Student: The target is a DUF2218 domain-containing protein from Fulvimarina: MPASSTTFQTENATRYKQAMAKHFGHKIPVEETESAAVLGFEIGSGTIAITGDGLALTASSASADDLATIEDVLERHLERFAFREEFPKLHWQRAEAGEEG

The starting nanobody is: QVQLVESGGGSAQPGGSLRLSCAVSGSTSGISVMGWFRQAPGKQRELVARILSGSGATNYADSVKGRFTISRDNGWNTVYLQSNSLKPEDSAVYYCNVITFDEETYRVYKYWGQGTQVTVSS

Backbone model:
């Protein structure tokens, strides 16, 4: 199954994870623990996990195009909540090496 | 609803260039991914290039890396494919593709253009 991941360094990881979980939970299934939130999109899933340095984001889907959509949705929403700090372009690493989709 | 109008196709010599354009109209605020696909006779449709609306990150098929560039204008109303160093193998119908994410329903919608022919003579 196609998957990708990225990281975002921040001291505000807990706040952003909670904000994203609350926002998406209005419309889609969300499983939230102290350290992570799992978002159940119709086209696949996204995970937001607290790490020692900030957040780890993961996307997965059966389709490479849908995977790209989940990446975009996660990044844009995280950027929205991180509006008071510099937000870099995230570098998403695909789990299937050589995928060109 | 999103509507796509492609232009810029046509004939080219090997080594030549064409710039494809896709004008995107309608409800453009939900655009998540824009891209170009192509289909040659007897082959499956394949990704050529993709650009993410938020980050601007791009992906290219190996066969076009270094030769083709995807870009978009401000306000994401037009997506372009600058196709340089054209080869006969690039001959195909090129399709614009837009994927939207609806913030109200969280549904994803996919839209395709009618296609524009690119023919590279040999």
């Amino acid at each position: 199954m196609p998957a990708s991941s990225t990281t975002f360094q921040t001291e505000n990881a807990t706040r952003y994870k909670q904000a994203m979980a609350k926002h998406f939970g209005h419309k889609i299934p969300v499983e939230e623990t102290e350290s992570a939130a799992v978002l159940g999109f119709e086209i696949g899933s996204g995970t937001i996990a607290i790490t020692g340095d900030g957040l780890a984001l993961t996307a997965s889907s059966a389709s490479a195009d849908d995977l790209a959509t989940i990446e975009d949705v996660l990044e844009r929403h995280l950027e929205r909540f991180a509006f008071r700090e510099e937000f870099p372009k995230l570098h998403w690493q695909r789990a299937e090496a050589g995928e060109e989709g | 609803q999103v509507q796509l109008v492609e232009s810029g196709g046509g004939s080219a010599q090997p080594g030549g260039s064409l710039r494809l354009s896709c004008a995107v109209s309608g409800s453009t605020s939900g655009i998540s991914v824009m891209g170009w696909f192509r289909q040659a006779p007897g082959k499956q449709r394949e990704l050529v290039a993709r650009i993410l609306s938020g980050s601007g990150a791009t992906n290219y098929a190996d066969s076009v890396k270094g030769r083709f560039t995807i870009s978009r204008d401000n306000g994401w109303n037009t997506v372009y494919l600058q196709s340089n160093s054209l080869k006969p193998e690039d001959s195909a119908v090129y399709y614009c593709n837009v994927i939207t994410f609806d913030e109200e329903t969280y549904r994803v919608y996919k839209y395709w253009g009618q296609g524009t022919q690119v023919t590279v003579s040999s």

Tutor: All structures and binding outcomes here are computed predictions, not measurements.

Student: Numbering sequentially along each chain, what does mutating the binder's valine 33 to alanine do?

Tutor: Predicted binding is reduced. Val33, in CDR1, rests against target Ala68, and alanine may be too short to keep that contact. The candidate has no reliable pose to confirm this.

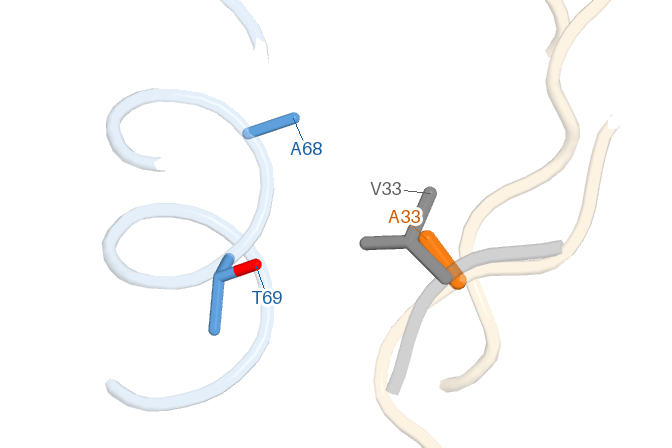
Valine 33 (gray) to alanine (orange), overlaid on the parent's pose, with target Ala68 and Thr69 in blue. Each close-up shows one of several predicted models, with close polar atoms joined by dashes; some don't hold up in repeat predictions, and the text doesn't count them.

Student: What about leucine 52 to phenylalanine?

Tutor: This candidate is predicted to bind much more weakly. Leu52, in CDR2, lies against Asp72 on a target helix. A rigid ring may not fit there, though the mutant's placement is uncertain.

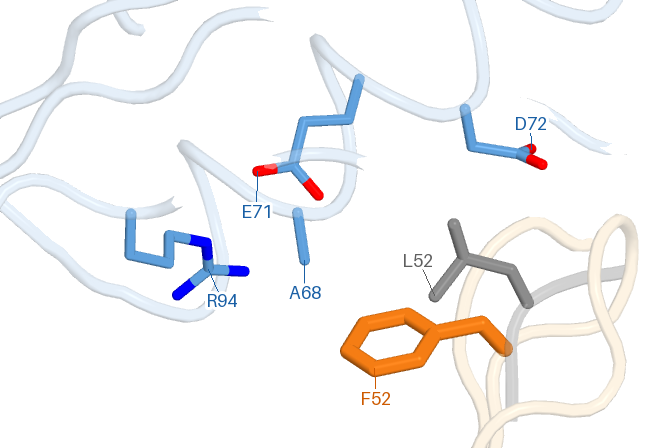
Leucine 52 to phenylalanine, near target Ala68 and Asp72.

Student: And serine 32 to threonine?

Tutor: It is predicted to bind more weakly. Ser32, in CDR1, hydrogen-bonds to target Asp72. Threonine keeps the hydroxyl, so its extra methyl is the likely problem, but no dependable structure shows how.

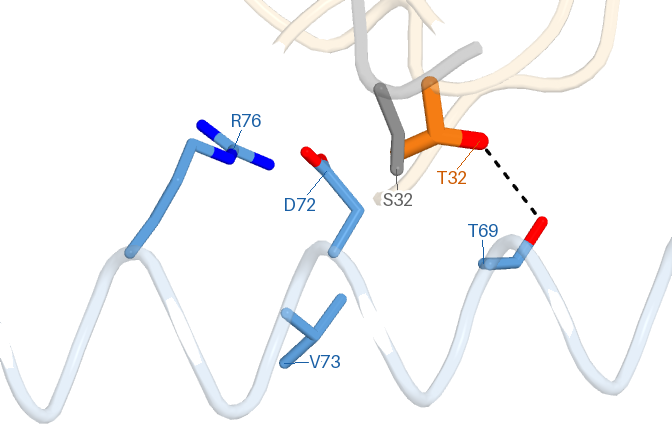
Serine 32 to threonine, near target Asp72 and Arg76.

Student: Suppose we combine glutamate 103 to arginine, tyrosine 106 to tryptophan and valine 108 to threonine?

Tutor: Predicted binding is greatly reduced. In the parent sequence's CDR3, Glu103 forms a salt bridge with target Arg80 and a hydrogen bond with His77. Tyr106 hydrogen-bonds to target His23 and lies against Phe24, Lys27 and Ile28, while Val108 meets target Ile43. Reversing the charge beside Arg80 could be costly, but with combined mutations and an uncertain pose, none can be singled out.

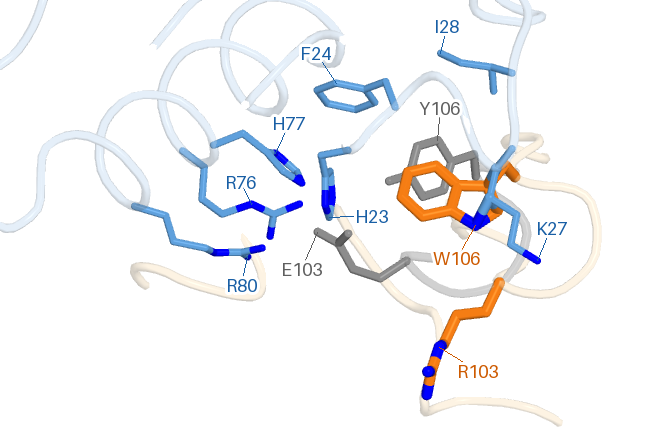
Tyrosine 106 to tryptophan and glutamate 103 to arginine, near target His23, Phe24, His77 and Arg80.

Student: How does glycine 54 to alanine fare?

Tutor: It is predicted to bind much more tightly and becomes the parent sequence. Glycine offers only a backbone hydrogen bond to target Asp72. Alanine keeps that, adds another to target Lys89, and nestles against Asp72, Glu75 and Arg76. CDR1 also gains contacts, including a backbone hydrogen bond from Ile31 to target Arg76. The methyl probably fills a small space against the helix and may steady CDR2.

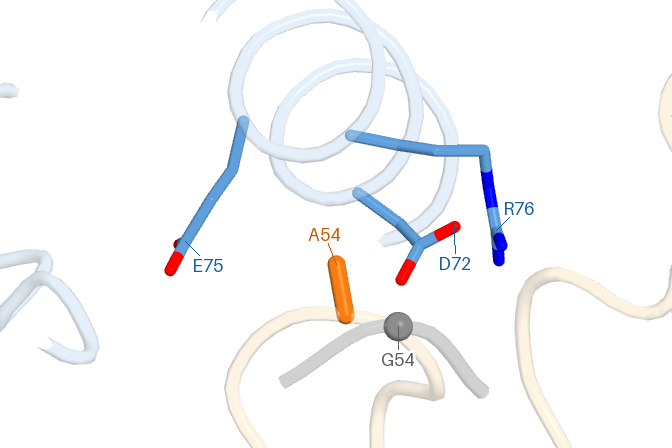
Glycine 54 to alanine, beside target Asp72, Glu75 and Arg76.

Student: What about valine 33 to histidine, alanine 54 to asparagine and valine 108 to leucine?

Tutor: Together they sharply reduce predicted binding. Val33 sits against target Ala68 and Thr69, Val108 against target Ile43 and Thr69, and Ala54 against the same helix as Val33. Every replacement is larger, suggesting crowding, although no trustworthy pose emerges.

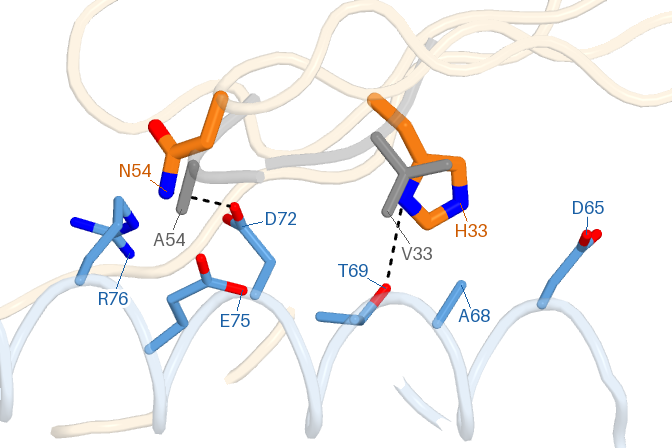
Alanine 54 to asparagine and valine 33 to histidine, near target Ala68, Thr69 and Asp72.

Student: And serine 32 to phenylalanine?

Tutor: The candidate is predicted to bind far more weakly. Its arrangement is unresolved, but phenylalanine cannot make serine's side-chain hydrogen bond to target Asp72. Along with the threonine result, this suggests limited room here.

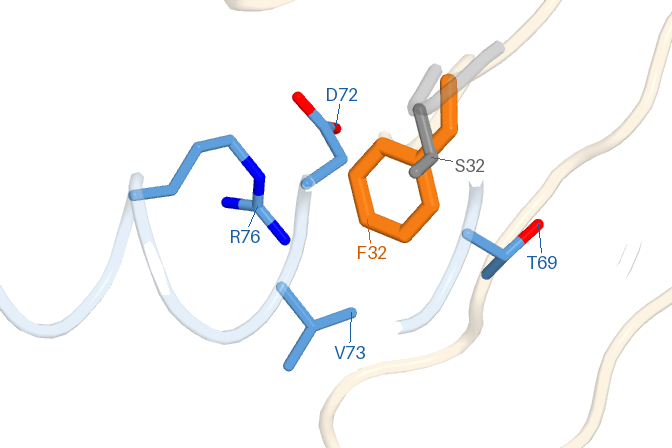
Serine 32 to phenylalanine, near target Thr69, Asp72 and Val73.

Student: What does arginine 107 to lysine do?

Tutor: Predicted binding is essentially unchanged, so arginine stays. Both positive side chains only graze target Glu42 from CDR3. A new contact between binder Arg50 and target Ala64 brings no evident benefit.

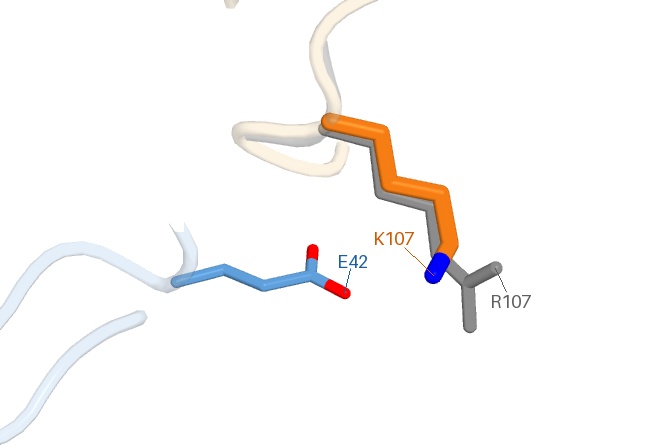
Arginine 107 to lysine, beside target Glu42.

Student: How about serine 32 to methionine, phenylalanine 101 to serine and arginine 107 to asparagine?

Tutor: Predicted binding is greatly reduced, and the complex cannot be modelled with confidence. The binder gives up the hydroxyl facing target Asp72, the ring against target Phe41 and Val73, and the charge near target Glu42. Losing that hydrophobic ring could matter, but its effect is not isolated.

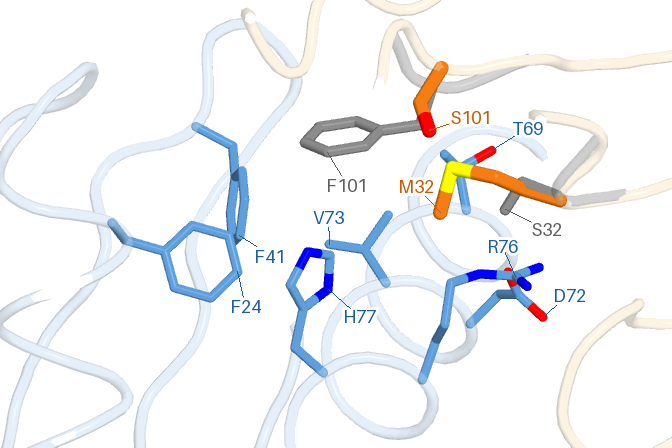
Serine 32 to methionine and phenylalanine 101 to serine, overlaid on the parent's pose near target Phe41, Asp72 and Val73.

Student: And alanine 54 to arginine, phenylalanine 101 to methionine and valine 108 to leucine?

Tutor: This combination is predicted to bind much more weakly. It puts a long, charged chain where alanine meets the target helix, removes the ring against target Phe41, and enlarges the residue beside target Ile43. Without a reliable pose, the cause stays open.

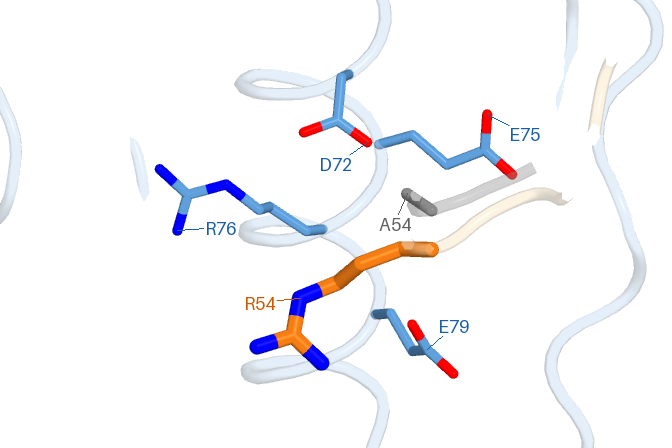
Alanine 54 to arginine, near target Asp72, Glu75, Arg76 and Glu79.

Student: What happens with leucine 52 to isoleucine?

Tutor: Predicted binding is greatly improved, and Ile52 joins Ala54 in the parent sequence. With Ala54 present, leucine touches target Ala68, whereas isoleucine reaches both Ala68 and Asp72. Binder Ser32 gains contact with target Thr69 and a hydrogen bond to Arg76, although binder Ser53 loses its backbone bond to Asp72. Since leucine and isoleucine are the same size, branching nearer the backbone probably suits this helix better.

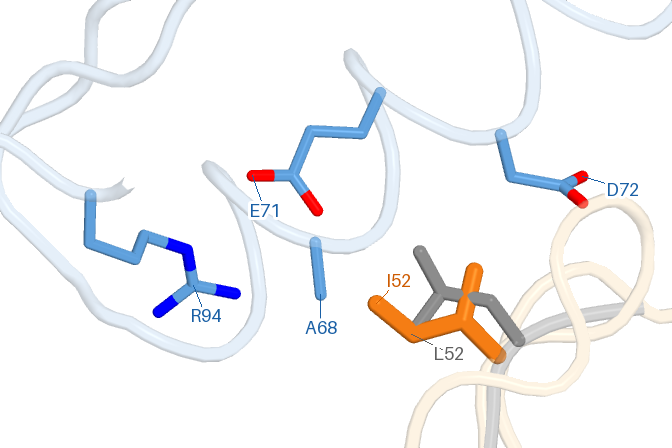
Leucine 52 to isoleucine, near target Ala68 and Asp72.

Student: What does arginine 107 to lysine do in this background?

Tutor: It leaves predicted binding about the same and is not kept. Lysine now forms a salt bridge with target Glu42, which arginine only brushes. Such a pair may gain little over interacting with water.

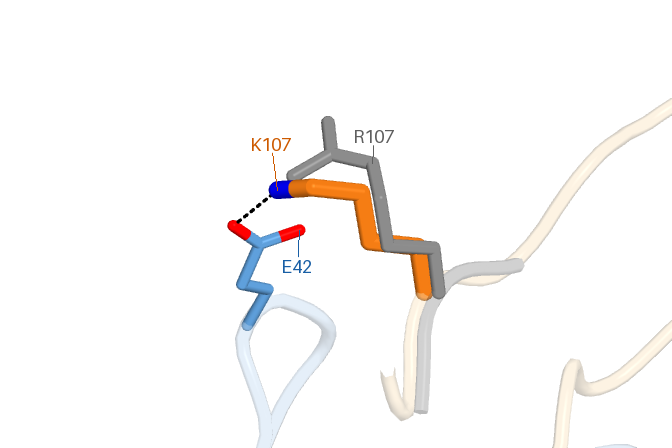
Arginine 107 to lysine, with target Glu42.

Student: And glutamate 104 to threonine?

Tutor: Predicted binding hardly changes, so glutamate remains. Either residue hydrogen-bonds to target Lys27 through the backbone, which may explain why the side chain matters little.

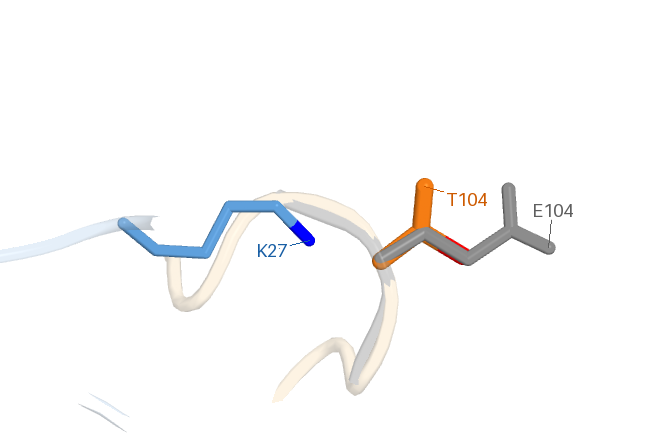
Glutamate 104 to threonine, beside target Lys27.

Student: How does alanine 54 to lysine fare?

Tutor: It is predicted to bind more weakly. Lysine keeps the backbone bond to target Asp72, lies along Arg76 and forms a salt bridge with Glu79, and backbone bonds appear elsewhere. However, alanine's close packing against target Asp72 and Glu75 is lost. That snug fit seems worth more than the added charge pair.

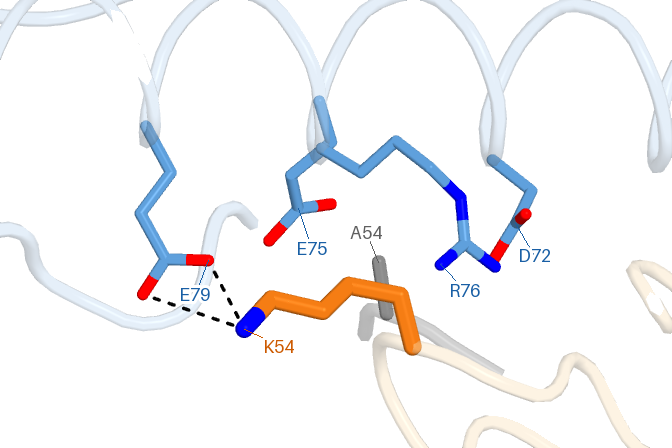
Alanine 54 to lysine, near target Asp72, Glu75, Arg76 and Glu79.

Student: What about arginine 107 to tyrosine?

Tutor: Predicted binding is reduced. Arginine's glancing contact with target Glu42 gives way to no lasting contact, and binder Ser32 no longer rests on target Thr69. Since lysine is tolerated, a positive charge here may help.

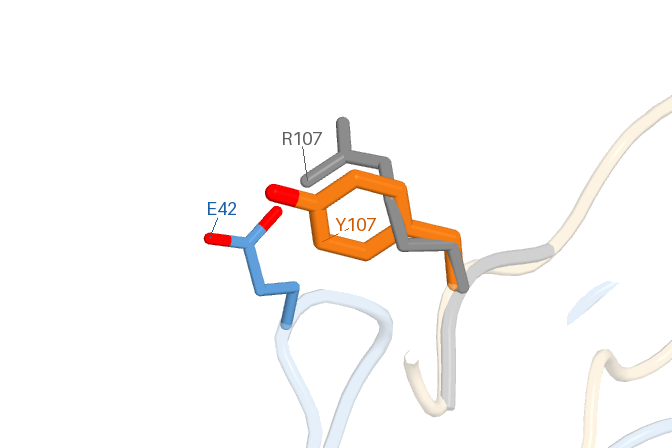
Arginine 107 to tyrosine, with target Glu42.

Student: Suppose we combine serine 53 to arginine, threonine 100 to valine and tyrosine 106 to methionine?

Tutor: This candidate is predicted to bind more tightly, and all three mutations enter the parent sequence. Ser53 only skims target Asp72, while Arg53 lies against target Arg76 despite their like charges. Position 100 has no stable target contact either way. Met106 covers target His23, Phe24 and Lys27, giving up tyrosine's hydrogen bond and its contact with Ile28.

Nearby, binder Phe101 reaches target Phe24, and binder Glu103 gains a hydrogen bond to target His23 and packing against His77, while binder Ser32 and Glu104 each lose contact elsewhere. CDR3 may settle more favorably, but no single mutation can take the credit.

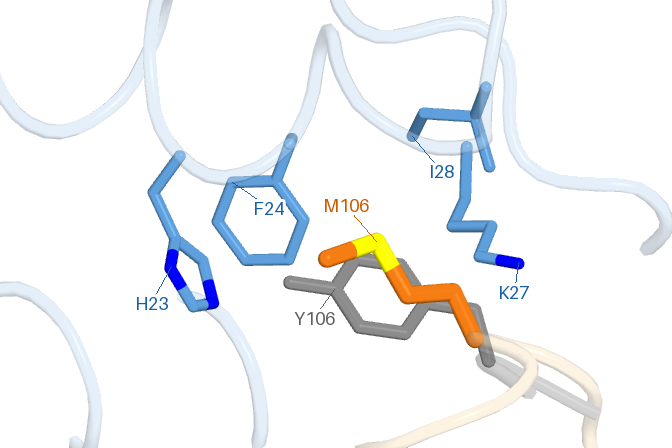
Tyrosine 106 to methionine, near target His23, Phe24, Lys27 and Ile28.

Student: And serine 32 to glycine, valine 33 to leucine and isoleucine 52 to valine?

Tutor: Together they reduce predicted binding. Gly32 loses the hydrogen bond to target Asp72, Leu33 keeps target Ala68 but loses Thr69, and Val52 keeps target Asp72 but loses Ala68. Each could loosen the fit along the helix.

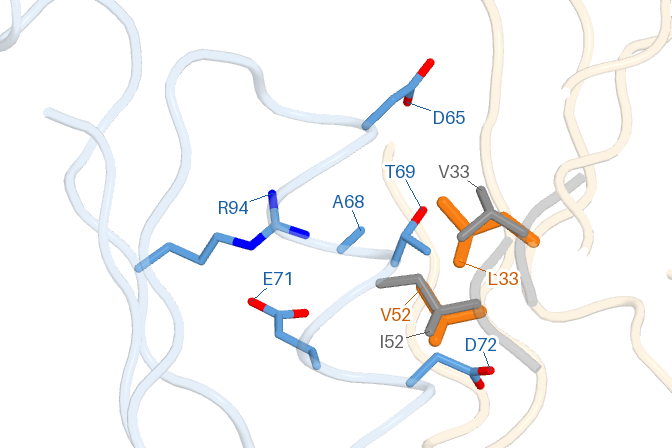
Valine 33 to leucine and isoleucine 52 to valine, near target Ala68, Thr69 and Asp72.

Student: What does methionine 106 to phenylalanine do?

Tutor: Predicted binding is about the same, so methionine stays. The ring keeps methionine's contacts and adds target Ile28, but binder Glu103 loses its hydrogen bond to target His23 and its packing against His77. These changes may cancel.

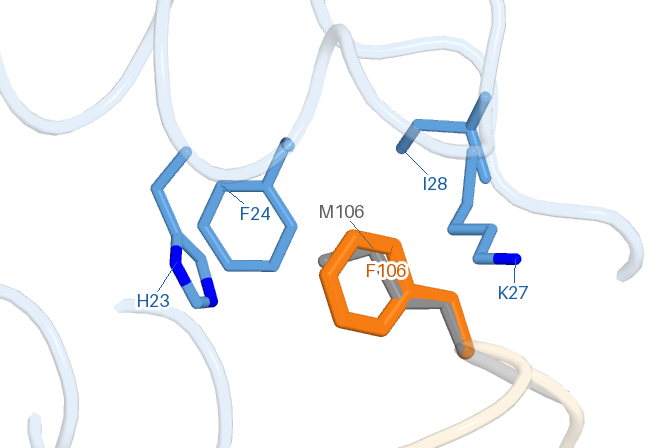
Methionine 106 to phenylalanine, near target His23, Phe24, Lys27 and Ile28.

Student: Which candidate is best overall?

Tutor: The one carrying leucine 52 to isoleucine, serine 53 to arginine, glycine 54 to alanine, threonine 100 to valine and tyrosine 106 to methionine. It has a confidently modelled interface and is predicted to bind much more tightly than the starting nanobody.

Its sequence is: QVQLVESGGGSAQPGGSLRLSCAVSGSTSGISVMGWFRQAPGKQRELVARIIRASGATNYADSVKGRFTISRDNGWNTVYLQSNSLKPEDSAVYYCNVIVFDEETMRVYKYWGQGTQVTVSS

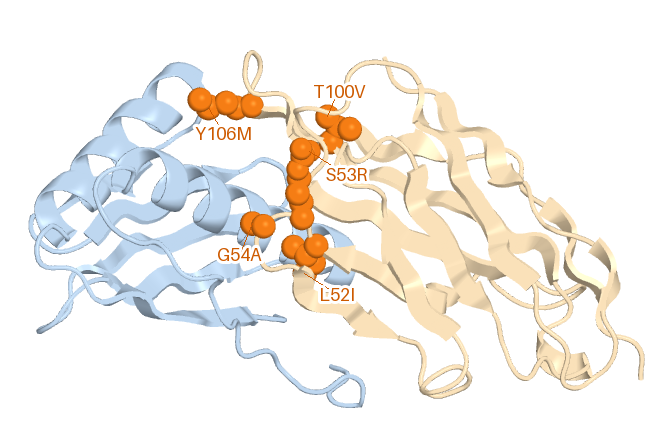
The whole final complex, with the target pale blue, the binder pale orange and mutated side chains as orange spheres.

Student: So what does this target want from a binder?

Tutor: The predictions favor a close fit against the target helix around Ala68, Thr69 and Asp72. On the binder, that means a small hydrogen-bonding serine at 32, valine at 33, branched isoleucine at 52 and compact alanine at 54, with the last two giving the largest gains.

In CDR3, the favored design sets hydrophobic Phe101 against target Phe24, Phe41 and Val73, Val108 against target Ile43, and methionine or phenylalanine at 106 against target His23 and Phe24. It also pairs binder Arg50, Glu103, Arg107 and Lys110 with target Asp65, Arg80, Glu42 and Asp66, respectively.

The predictions disfavor extra bulk at 32, alanine at 33, an aromatic ring at 52 or 107, and a long side chain at 54, even one that adds a salt bridge.